How does a small protein hold on to a surface that is partly oily, partly polar and partly charged? That was the problem posed by this site on a SLATT domain-containing protein from Vibrio. Its helices and loops placed aromatic rings, leucines and a methionine among amides, serines and aspartates, groups that give up their water only at a cost.

Here is the target: MKDLVESQRKSLRNQIWFTRKTRIRTAERLLSNQFHSNVILIWYSFLTFAISIYALEKSNFIGQDRDVIMTIATGAVFSLSLFLPQLELKTRYENVKKNYIALHSLYVESAFCATKDDIIKVQEQYSELLNAVENQTRLDLLYFLQFDAASDCSMKNDFFDTLSVYLYLAIRTSAITLAYTLPPWLIMYYV

And here is the starting design, a 63-residue minibinder: GPQYTPRQLRLYRKFKRARRRGSGDPRELLRQYLAEDDDDEEFSDEDIDQALDDMSPRYNLPQ

Predicted structure:
Amino acid sequence: MKDLVESQRKSLRNQIWFTRKTRIRTAERLLSNQFHSNVILIWYSFLTFAISIYALEKSNFIGQDRDVIMTIATGAVFSLSLFLPQLELKTRYENVKKNYIALHSLYVESAFCATKDDIIKVQEQYSELLNAVENQTRLDLLYFLQFDAASDCSMKNDFFDTLSVYLYLAIRTSAITLAYTLPPWLIMYYV
Amino acid sequence: GPQYTPRQLRLYRKFKRARRRGSGDPRELLRQYLAEDDDDEEFSDEDIDQALDDMSPRYNLPQ
């Protein structure tokens, strides 16, 4: 009986620990996406403004399709400015952050569970916190295990897990880099 | 943070492999994998339930 209660307490504490650590990564991902999307929107707005000023002086800039191309570019930046707030990245970040702070408090409280009734109460609170915010992704956990866990946890990524993390990072980094650099490169082609 | 025995870590690796092989109920996938596995190591239903609980954050499994 005492060994079963201790085993259940340990398992529950491990679940809370992993969920908290994974949701910290989820929050970091949301905040990073918020940062890059906002900077990209400002960058594109600046570029379209700068092109508009340059076009006032250069009558042959881009050629016959100049007004159409610049109107499409302005419309695209405007559409992006309407779309990005709908993702609610900042609000989702704040909700996930409040959630993982509450998970930490529950983890600390769970250290004092002595009876099955205590475990049931902590389990109920854990289930409420699990359902209170969006689910983390598997990659959030794998990222944490790959880069942030170090010696804090004996569970390690296998080869396929590590491959998934690096493939994700390569795709993400490439997409962000292209978003920042491709429009100035295209502009330089016409200047 | 969580420290697991080598036996637990072997079961978790088998759970991950079972999840990669198929779709459906995670408990049944693991049971099928263990039945087909020619490893000498045996795992009880209690061990399987524990593995499901421990891996639940990774796979967003219901409580």

Every structure and outcome I describe was computed by a predictive model, and none was measured.

At the start, the binder's N-terminal loop lay against target W17 and F18 and hydrogen-bonded to the target loop carrying D152 and S154. Binder helix 1 faced target M155, D158 and D161, while helix 3 and the tail reached target S11, Q15, R138 and their neighbours. A script chose the mutations, and each mutant was built on and compared with the best design so far, which I'll call the working design.

## Mutant 1: three asparagines

With Y4->N + K16->N + P57->N, predicted binding was far weaker. In the binder's opening loop, Y4 had rested on target F18 and M155. K16 in helix 1 had paired with target D158 and D161, and P57 in helix 3 had covered target Q15, F18 and T19. Asparagine offers neither a charge nor much nonpolar surface, but the model could not place this mutant reliably, and no single mutation could be blamed.

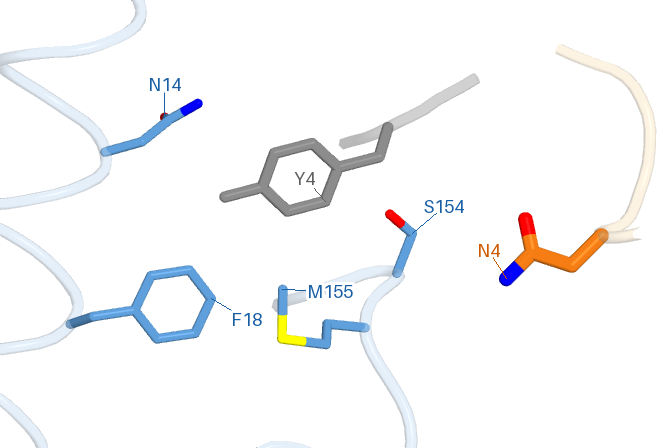
Y4->N, overlaid on the earlier pose, with the old side chain gray, the new one orange and target N14, F18, S154 and M155 blue. In every panel, a dashed line is a polar contact in that particular model; the description keeps to bonds found in a majority of the models.

## Mutant 2: the opening loop and helix 3

G1->A + Y4->W + P57->N was far less likely to bind, by the model. Binder G1 had shared a backbone hydrogen bond with target D152, but no trustworthy structure emerged to show the new contacts. Both mutants so far had replaced Y4 and P57, which cast suspicion on those positions without separating them.

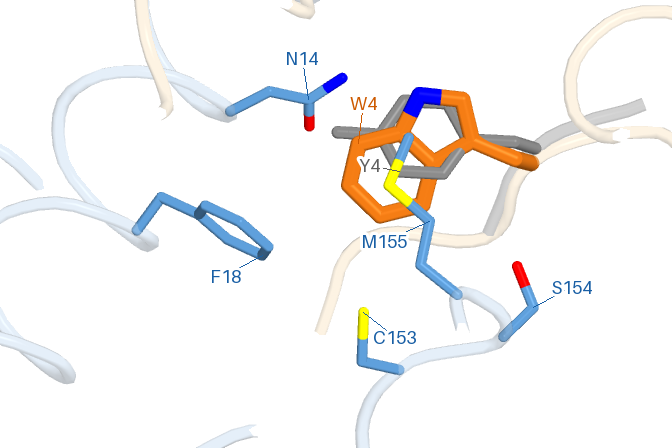
Y4->W beside target N14, F18, S154 and M155.

## Mutant 3: position 58

R58->M was predicted to bind more tightly, and it became the working design. In helix 3, the arginine had leaned on target L141 and formed a salt bridge with D161. Methionine kept L141 and reached target M155, suggesting that a nonpolar chain suited this spot better than a charge. Elsewhere, binder Y59 gained a hydrogen bond to target R138, and binder K16 lost its bridge to D158.

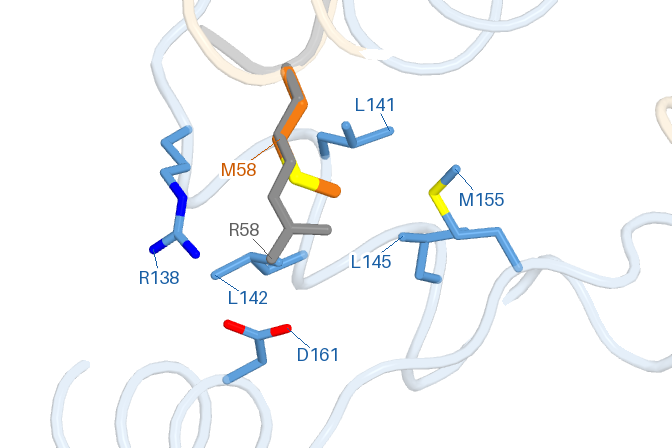
R58->M among target R138, L141, L142, M155 and D161.

## Mutant 4: across the helices

Y12->F + L29->T + D53->Q strengthened predicted binding, and all three were carried forward. Binder D53 had only grazed target S11 and Q15, whereas the longer, neutral glutamine hydrogen-bonded to S11. Position 12 stayed against target M155 without its hydroxyl, position 29 had no lasting contact either way, and binder Y4 slipped off M155. The new hydrogen bond was a plausible cause, though it was never tested alone.

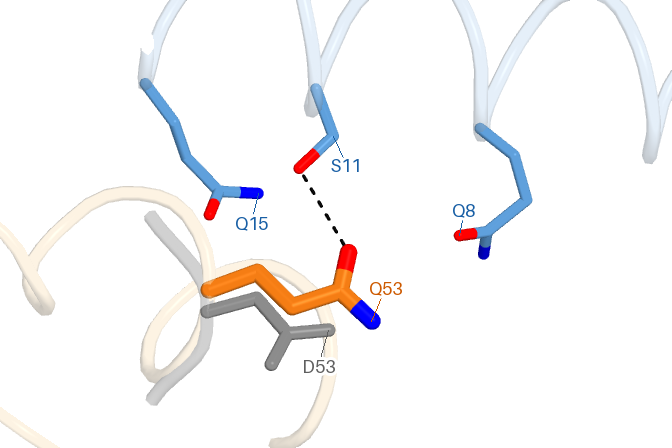
D53->Q near target Q8, S11 and Q15.

## Mutant 5: positions 20, 53 and 58

The model judged R20->M + Q53->W + M58->L severely damaging. In helix 1, R20 had formed salt bridges with target D158 and D161 and lain against F160, and methionine kept none of this. Binder W53 retained the bond to target S11 and added Q15 and Q123, while binder L58 touched target F18, L141 and M155. Binder K16, P57 and Q63 also lost contacts. Removing the arginine may have outweighed the new packing, although the mutations were not separated.

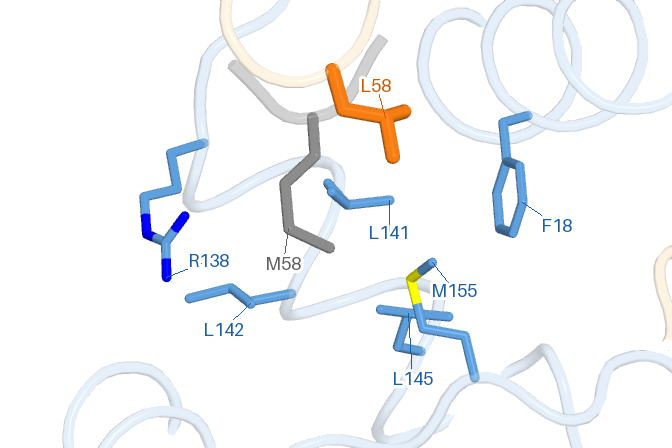
M58->L among target F18, R138, L141 and M155.

## Mutant 6: positions 16, 54 and 55

K16->P + D54->S + M55->Y was predicted to bind much more weakly. Binder K16 had held target D161 and the backbone of K156. In helix 3, D54 had hydrogen-bonded to target S11 and N14, and M55 had met target M155. Proline lacks the backbone NH that a helix needs and may have distorted helix 1, but the modelled complex was too uncertain to tell.

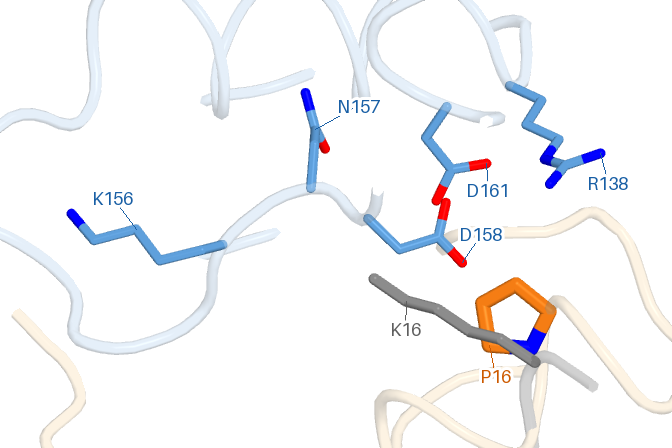
K16->P near target K156, D158 and D161.

## Mutant 7: position 57

On its own, P57->A made the design less likely to bind, by the model. The proline had nestled against target Q15 and F18, with a backbone hydrogen bond to Q136. Alanine kept only Q15. Binder Q63 also left target L130, although binder Y59 picked up L141. The ring probably both covered F18 and set the local backbone.

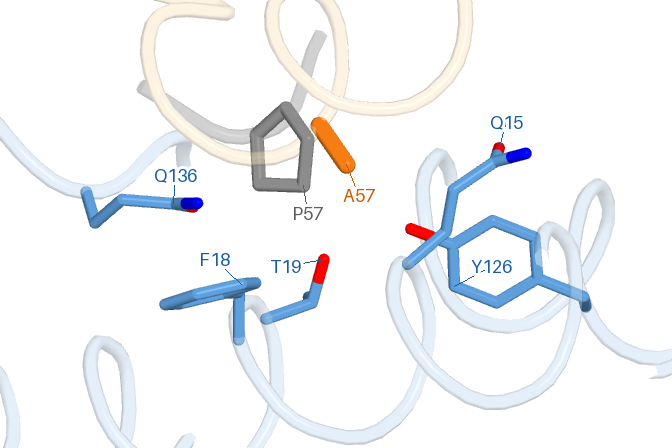
P57->A beside target Q15, F18, T19 and Q136.

## Mutant 8: phenylalanine at position 2

Predicted binding fell sharply with P2->F. This proline in the binder's opening loop had fitted against target N14, W17, F18 and C153 while its backbone bonded to that of S154. The mutant had no dependable placement. An aromatic ring might seem a natural partner for W17 and F18, but it may have been too bulky, or left the backbone too free.

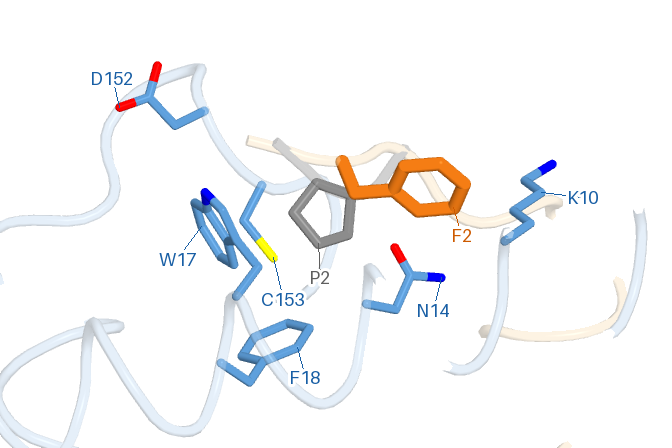
P2->F near target N14, W17, F18 and C153.

## Mutant 9: lysine at position 2

P2->K was also predicted to be very damaging, and again the model found no convincing complex. Lysine brought a flexible, charged chain to where proline had met the target's aromatic rings. Two such different replacements faring so poorly suggested that proline's compact, rigid shape was what mattered.

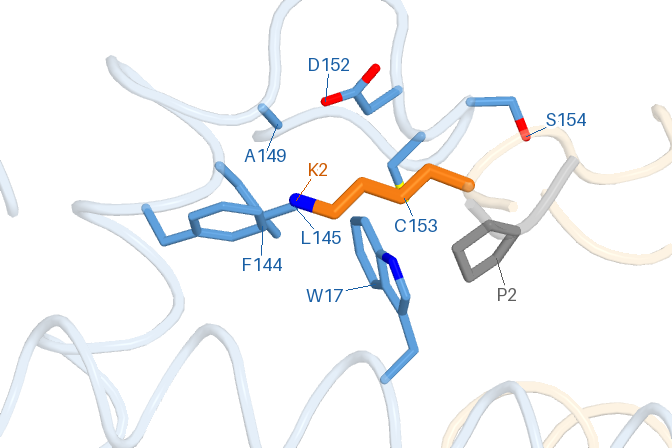
P2->K, overlaid on the earlier pose, near target W17, D152, C153 and S154.

## Mutant 10: positions 3, 58 and 60

Next came Q3->L + M58->K + N60->H, which the model found far less likely to bind. Binder Q3 had bonded to the target backbone at S151 and D152, and binder N60 to that of Q136 while touching N135. Binder M58 by then lay on target R138 and L141. The new contacts could not be read with confidence. Leucine's side chain cannot hydrogen-bond, and lysine may have been repelled by R138, but these remained guesses.

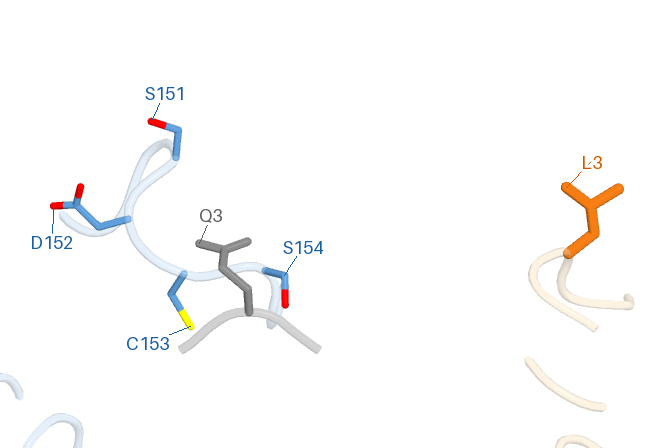
Q3->L, overlaid on the earlier pose, beside target S151, D152, C153 and S154.

## Mutant 11: position 50

Q50->F was predicted to be advantageous and joined the working design. In helix 3, the glutamine had hydrogen-bonded to target S11, yet the phenylalanine found no consistent partner. Further along, binder M58 gained packing against target L142. The benefit may have been indirect, since the contacts at position 50 did not explain it.

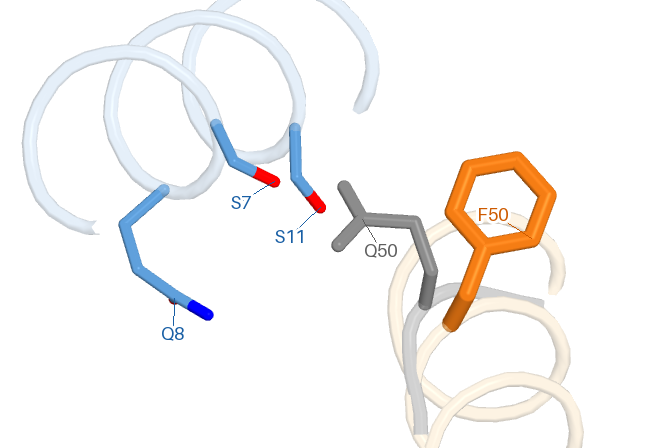
Q50->F near target S7, Q8 and S11.

## Mutant 12: position 33

Y33->F was predicted to be tolerated, with binding essentially unchanged. Neither ring at this helix 2 position engaged the target in a lasting way, so the hydroxyl probably mattered little to the interface. The working design kept its tyrosine.

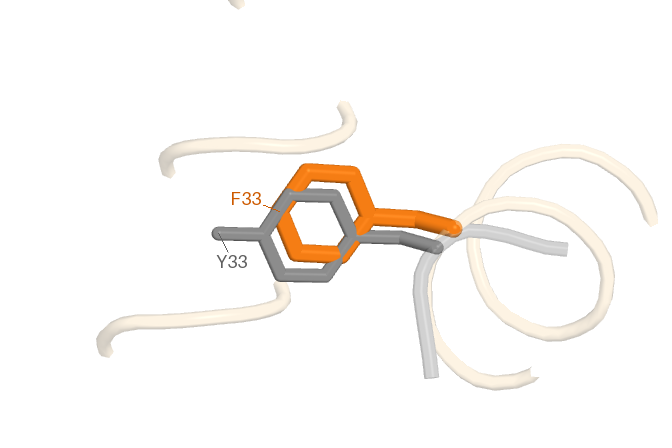
Y33->F, with no target residue near enough to draw.

## Mutant 13: positions 3, 4 and 31

For Q3->N + Y4->F + R31->E, predicted binding was weaker. Binder Q3 had reached the backbone of target D152, whereas the shorter asparagine merely brushed target K10 and S154. Binder G1 lost its bond to D152 as well. Binder F4 preserved the tyrosine's contacts and added target N14, binder F50 settled onto target S7, Q8 and S11, and position 31 stayed out of the interface. A looser grip on D152 was one possible explanation.

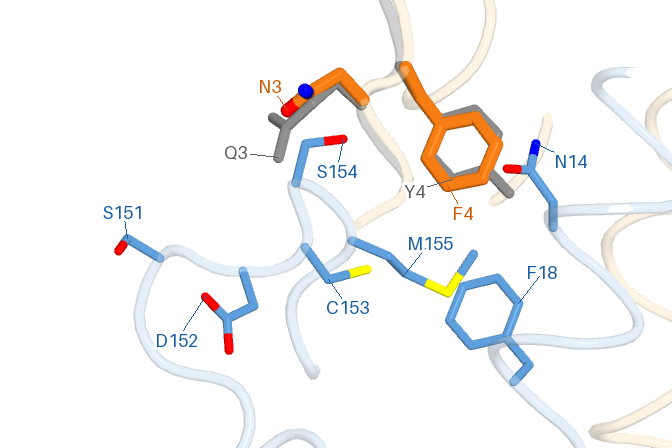
Q3->N + Y4->F near target N14, F18, D152, S154 and M155.

## Mutant 14: positions 12, 16 and 59

F12->H + K16->R + Y59->Q was predicted to bind far more weakly. Binder F12 had sat on target M155, binder Y59 on R138, and binder K16 had engaged K156 and D161. No reliable arrangement was found for the mutant. Arginine preserved the charge, so I would suspect the more polar residues at 12 and 59, though its different shape could also have mattered.

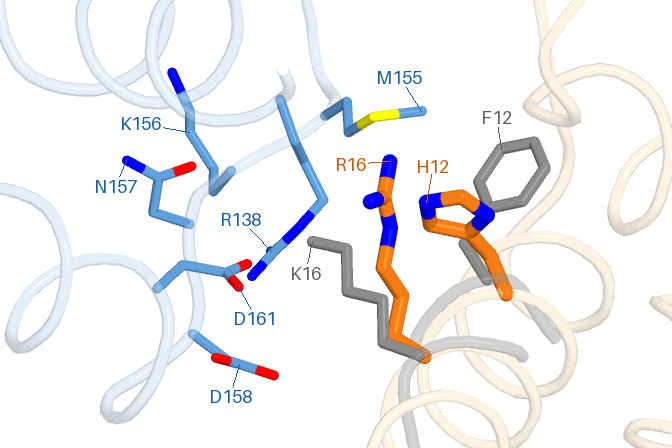
F12->H + K16->R, overlaid on the earlier pose, near target M155, K156, D158 and D161.

## Mutant 15: position 54

D54->N weakened predicted binding. The aspartate in helix 3 had hydrogen-bonded to target S11 and N14, and asparagine held only N14. The two side chains are nearly the same size, so the site seemed to prefer a carboxylate, which accepts hydrogen bonds at both oxygens.

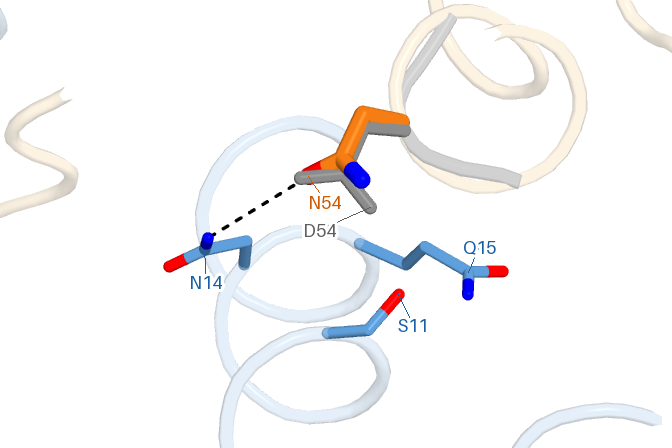
D54->N beside target S11, N14 and Q15.

## Mutant 16: position 31

R31->E alone left the design less likely to bind, by the model. Neither residue at this helix 2 position made a stable contact with the target, so the interface offered no explanation. Reversing the charge might have affected the binder's fold or its attraction to the acidic target loop. It may also have contributed to the result for mutant 13.

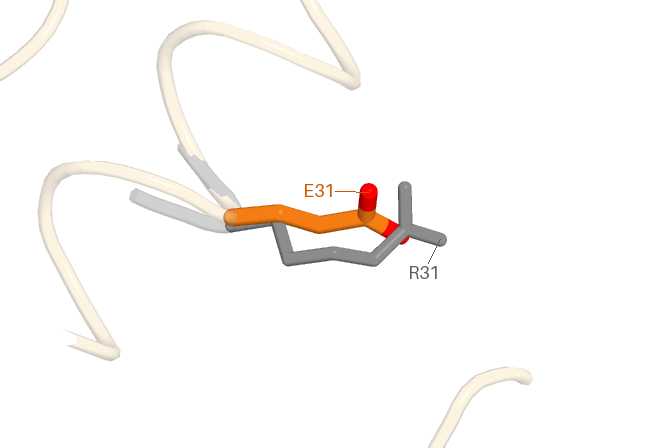
R31->E, with no target residue close enough to show.

## The design and the site

The best design overall was mutant 11, carrying Y12->F + L29->T + Q50->F + D53->Q + R58->M. It was predicted to bind far more tightly than the start, and its interface was modelled with confidence.

Its sequence was: GPQYTPRQLRLFRKFKRARRRGSGDPRETLRQYLAEDDDDEEFSDEDIDFALQDMSPMYNLPQ

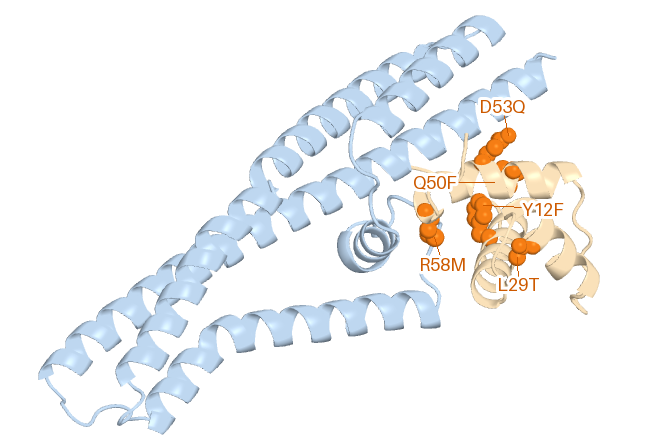
The final complex, with the target pale blue, the binder pale orange and the side chains that differ from the start as orange spheres.

So what did this target want from a binder? The predictions favored an opening loop that hydrogen-bonded to target D152 and S154, with proline at position 2 against W17 and F18 and an aromatic ring at 4 against F18 and M155. In helix 3, single mutations supported aspartate at 54 for target S11 and N14, proline at 57 for Q15 and F18, and methionine over arginine at 58 beside L141 and L142. They also favored phenylalanine over glutamine at 50 and arginine over glutamate at 31, for reasons the contacts left open.

On the less direct evidence of combined mutations, the predictions favored lysine at 16 and arginine at 20 facing the target's acidic D158 and D161, phenylalanine at 12 on M155, glutamine at 53 for S11, and tyrosine at 59 on R138. They argued against replacing the prolines at 2 and 57, neutralizing position 54 or, more tentatively, stripping the positive charges from the face of helix 1 that met the target.